User: What surface does this 77-residue minibinder cover? Its target is a bacterial putative nucleic acid-binding protein containing a PIN domain.

Target: MKIVSNTGPIIALAKIGKLGLLKEIAPEVLIPLTIYRELFAKVGRESQVIDQALADFMRVTEVKEIDPVITIAIAGLDEGEKQAIALASTFSEELVLLLDDRAGRRVAQKLGFSTTGSIGVLLRLKEKGAIENVGLLLSEMRDRGYWLDDKVIEVAKRLAGEND

Starting binder: KKKKKKKKRKRSLRRRNRRLLIWFTMVDALFDAADSDDDDDDDDDDDDDGGDKDFDKLDDDDLDDWIDYLRSFLRLL

Expert: Its two helices cover a largely helical face, where target I119, L123, V152, V155 and L159 form a hydrophobic patch bordered by R105, R124 and R158. Every structure, gain, loss and neutral result here is a computational estimate, not a measurement.

User: How does affinity compare if the binder differs only by V27I and L30E?

Expert: Predicted affinity is far lower, so the starting design stays. Binder V27 grazes target L123 and L159, while binder L30 rests against target V155 and L159. The variant cannot be placed reliably. A charge on this hydrophobic patch is a plausible cause, though the larger isoleucine may contribute.

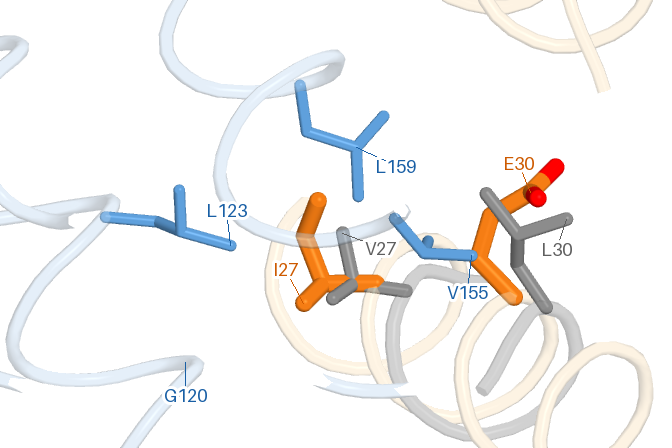
L30E and V27I near target L123, V155 and L159, with old side chains gray, new ones orange and target residues blue. Throughout, dashed lines are the polar contacts of just the one model drawn; only those that persist from model to model count as bonds in the text.

User: With D48P, D52H and L74N, is the complex more or less stable?

Expert: It is predicted to be more stable, and all three carry forward. In the binder's second helix, L74 touches target E127. Asparagine keeps that contact and adds hydrogen bonds to target R124 and the backbone of L123. These may explain the gain, since binder loop positions 48 and 52 make no lasting contact, but L74N is not tested alone.

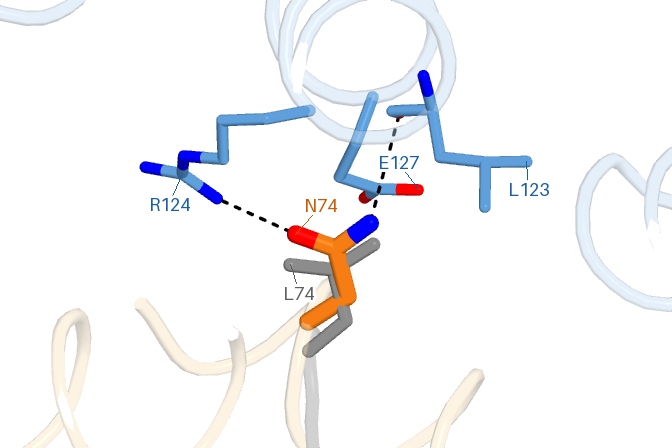
L74N beside target L123, R124 and E127.

User: Do K2S and D60E damage the interface?

Expert: No, predicted binding improves, and both join the best design so far. Binder position 2 stays off the target. In the second helix, D60 has no steady partner, whereas E60 forms a salt bridge with target R158. Glutamate's extra reach is the likely, though not isolated, reason.

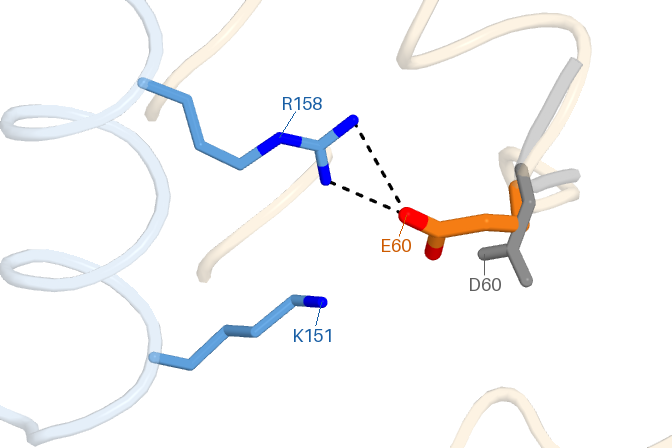
D60E with target K151 and R158.

User: What does L77I alone do to affinity?

Expert: Computed affinity rises, and I77 is kept. Both side chains lie against target R124 at the binder's C-terminus. Isoleucine's branching may fit better, but the unchanged contact does not explain the gain.

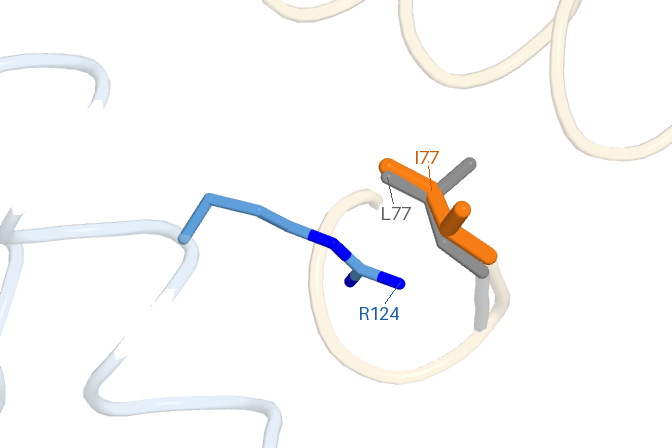
L77I beside target R124.

User: If K3N, L21A and A34V go in, how stable is the complex?

Expert: More stable in the prediction, so all three are kept. In the binder's first helix, V34 meets target K151, V152 and V155, where alanine has no steady contact. L21A largely gives up contact with target M1, V96 and S114, while binder L20 and F24 pick up target M1 and V96, respectively. Binder position 3 stays clear. Better hydrophobic coverage may be responsible, but the credit cannot be divided.

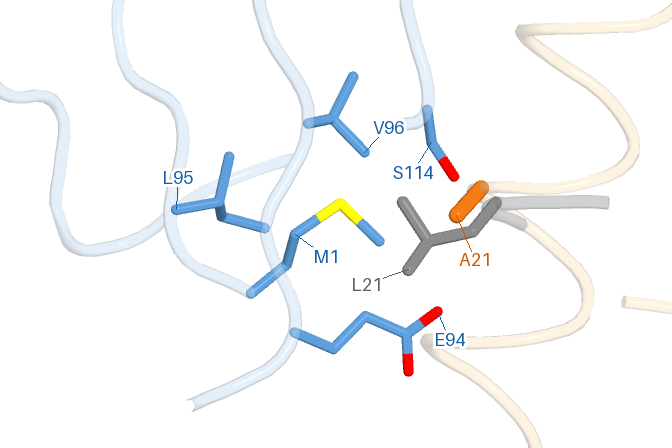
L21A near target M1, E94, V96 and S114.

User: Is the interface harmed or helped by R11P, A29I and F73M?

Expert: Binding is expected to hold about level, and none is adopted. None of the original binder residues steadily touches the target. Of their replacements, only I29 brushes it, at target Q109, apparently too lightly to matter.

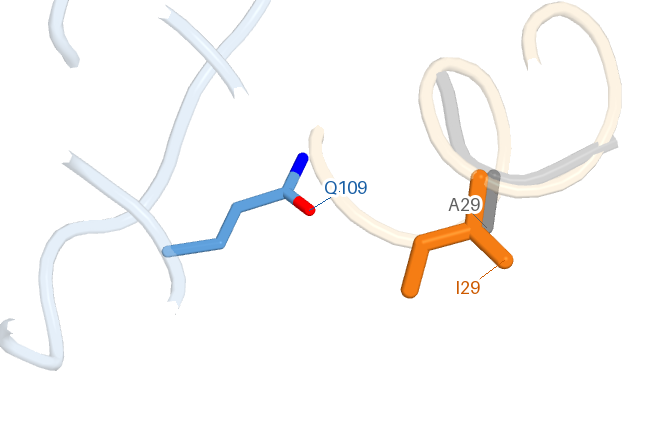
A29I near target Q109.

User: Imagine a variant with D40T and D62E. How does its affinity compare?

Expert: Predicted affinity is roughly unchanged, so neither is kept. Binder position 40, in the loop, and 62, in the second helix, lack stable target contacts before and after.

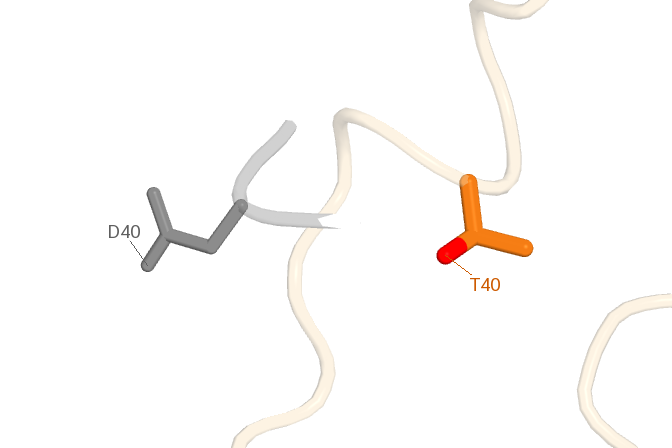
D40T, with the old binder laid onto the new pose and no target residue close enough to draw.

User: Would L20K, F31H and D64S make the complex more or less stable?

Expert: Much less stable, by prediction, and they are dropped. Binder L20 lies against target M1 and R124, binder F31 sits in the hydrophobic patch, and binder D64 pairs with target R158. No dependable pose emerges for the variant. Lysine beside arginine, a polar ring in the patch and removal of an acidic partner could each contribute.

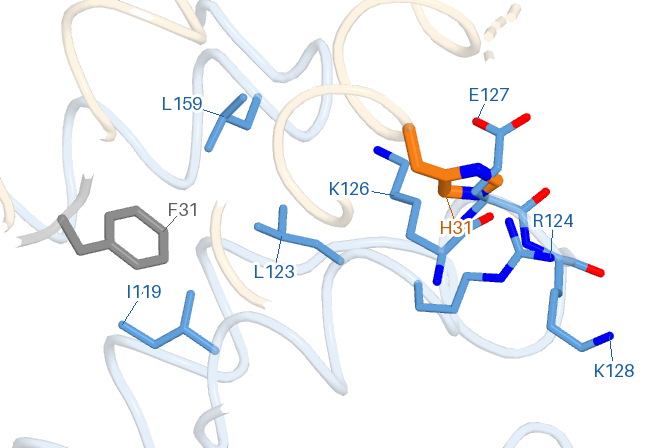
F31H, with the variant laid onto the earlier design's pose, near target I119, L123 and L159.

User: How does the interface fare with L20G, D32W and E60D?

Expert: Predicted binding suffers greatly, so the best design so far stands. The variant's position is uncertain, leaving only the old contacts as clues. Glycine removes the side chain touching target M1 and R124 and may loosen the helix. Tryptophan cannot reproduce binder D32's salt bridge to target R105, and E60D shortens an acid that reaches target R158.

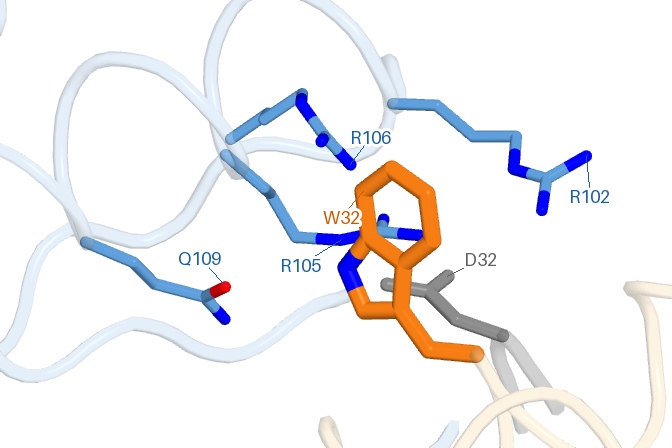
D32W among target R102, R105, R106 and Q109.

User: Where does affinity stand with R18W, L20Y and D46F?

Expert: Far lower, as computed, and none carries forward. Binder R18 only skims target E94, and binder D46 has no steady partner. The variant has no trustworthy placement. Tyrosine may fit poorly against target M1 and R124, where leucine sits, but the other new aromatics cannot be ruled out.

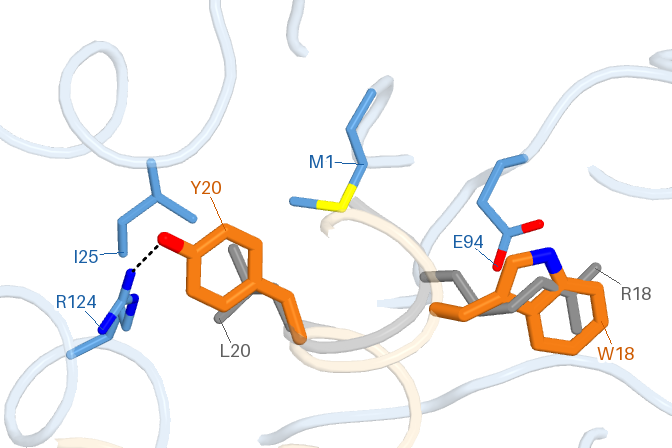
L20Y and R18W near target M1, I25, E94 and R124.

User: What happens to the complex's stability with V34Q, D40W and I77E?

Expert: Modelled stability falls sharply, and the variant is set aside. Binder Q34 keeps valine's contact with target V155 but loses K151 and V152. Binder E77 loses isoleucine's contact with target R124, despite their opposite charges, and binder position 40 stays unengaged. Lost nonpolar packing is a reasonable explanation.

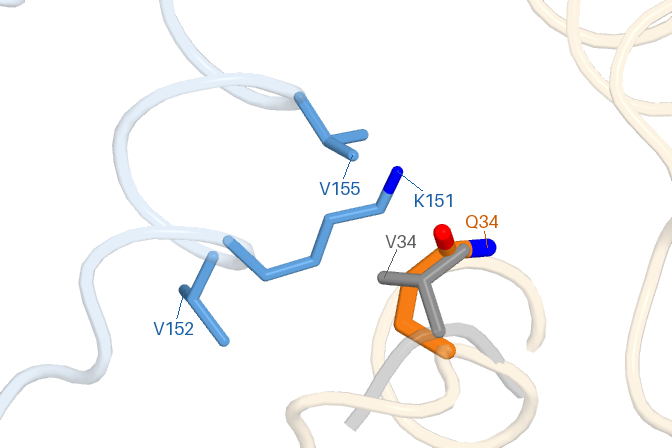
V34Q beside target K151, V152 and V155.

User: Does F31L damage the interface?

Expert: No, binding is predicted to hold, though F31 stays. Phenylalanine touches target I119, L123, V152, V155, A156 and L159, while leucine retains only I119 and V155. A smaller hydrophobic side chain therefore seems sufficient here.

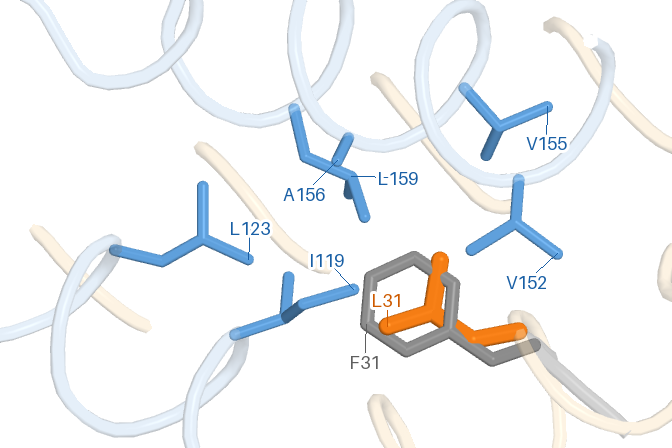
F31L among target I119, L123, V152, V155, A156 and L159.

User: How does affinity compare with E60M, I67V and L70Q?

Expert: It is predicted to be far lower, so these second-helix substitutions are dropped. M60 gives up the salt bridge to target R158. V67 still touches target L159 but loses V155 and R158, and Q70 only grazes target L159, against which leucine sits snugly. Together they probably loosen this helix's grip.

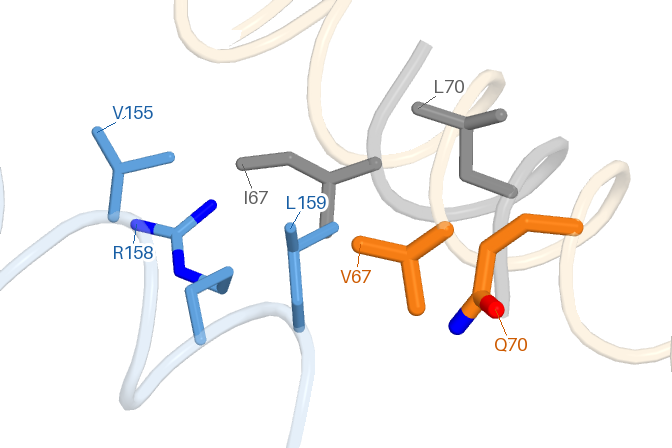
I67V and L70Q near target V155, R158 and L159.

User: Is the complex more or less stable with K6W?

Expert: About equally stable in the prediction, and K6 remains. Neither side chain engages the target from this early part of the binder's first helix.

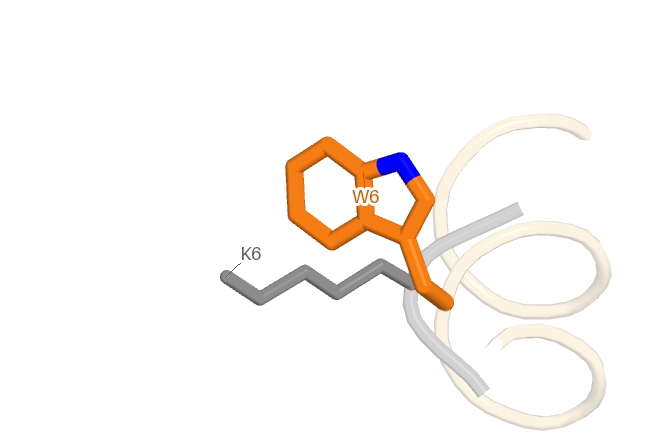
K6W, with no target residue close enough to draw.

User: Does D35A weaken or strengthen the interface?

Expert: Expected binding is about the same, so D35 remains. This binder loop residue touches target V152 but sits near the like-charged target D149. Alanine removes the charge and most of the contact, and the effects may cancel.

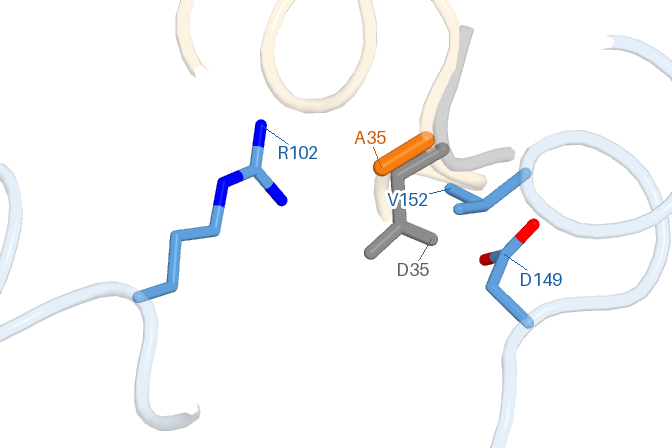
D35A near target R102, D149 and V152.

User: How does affinity change with only N17V?

Expert: Predicted affinity is lower, so N17 stays. This first-helix asparagine touches target M1, and valine touches both M1 and E94. Binder S36 loses its hydrogen bond to target D149, but that also happens in a neutral variant, so the contacts do not clearly explain the decline.

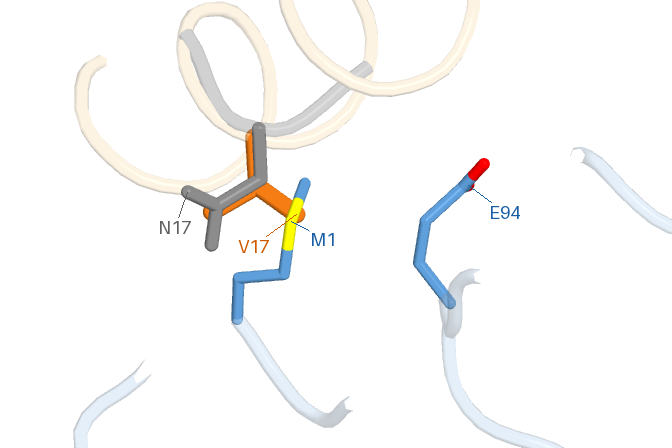
N17V beside target M1 and E94.

User: Which design is best overall?

Expert: The one carrying K2S, K3N, L21A, A34V, D48P, D52H, D60E, L74N and L77I. It is predicted to bind far better than the start, with a confidently modelled interface.

Its sequence: KSNKKKKKRKRSLRRRNRRLAIWFTMVDALFDAVDSDDDDDDDDDDDPDGGHKDFDKLDEDDLDDWIDYLRSFNRLI

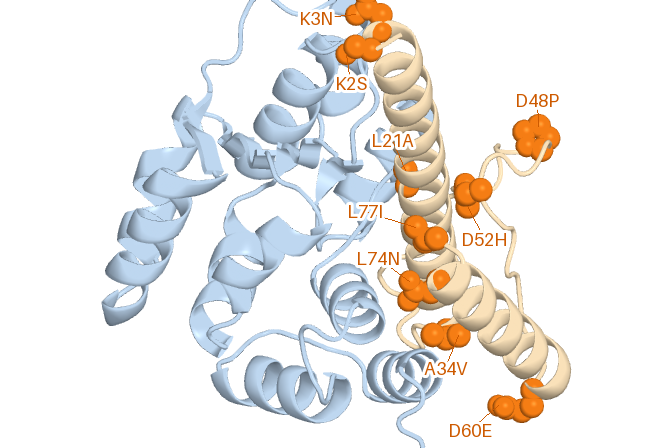
The whole final complex, with the target pale blue, the binder pale orange and side chains that differ from the start as orange spheres.

User: What does this target want from a binder?

Expert: The predictions favor nonpolar side chains at binder positions 30, 31, 34, 67 and 70, covering the patch around target V155 and L159, with either phenylalanine or leucine at 31. Binder L20, W23 and F24 gather around target R124, although the two aromatics are never varied. Isoleucine is preferred to leucine at binder position 77, and asparagine to valine at 17.

Around the rim, the favored design sets binder D28 and D32 against target R105, binder E60 and D64 against target R158, and binder N74 within hydrogen-bonding reach of target R124.

The predictions argue against polar or charged replacements on the hydrophobic face, replacing binder L20, and removing the arginines' acidic partners, though these warnings all come from combined substitutions. Variants that change only positions away from the interface show no predicted benefit.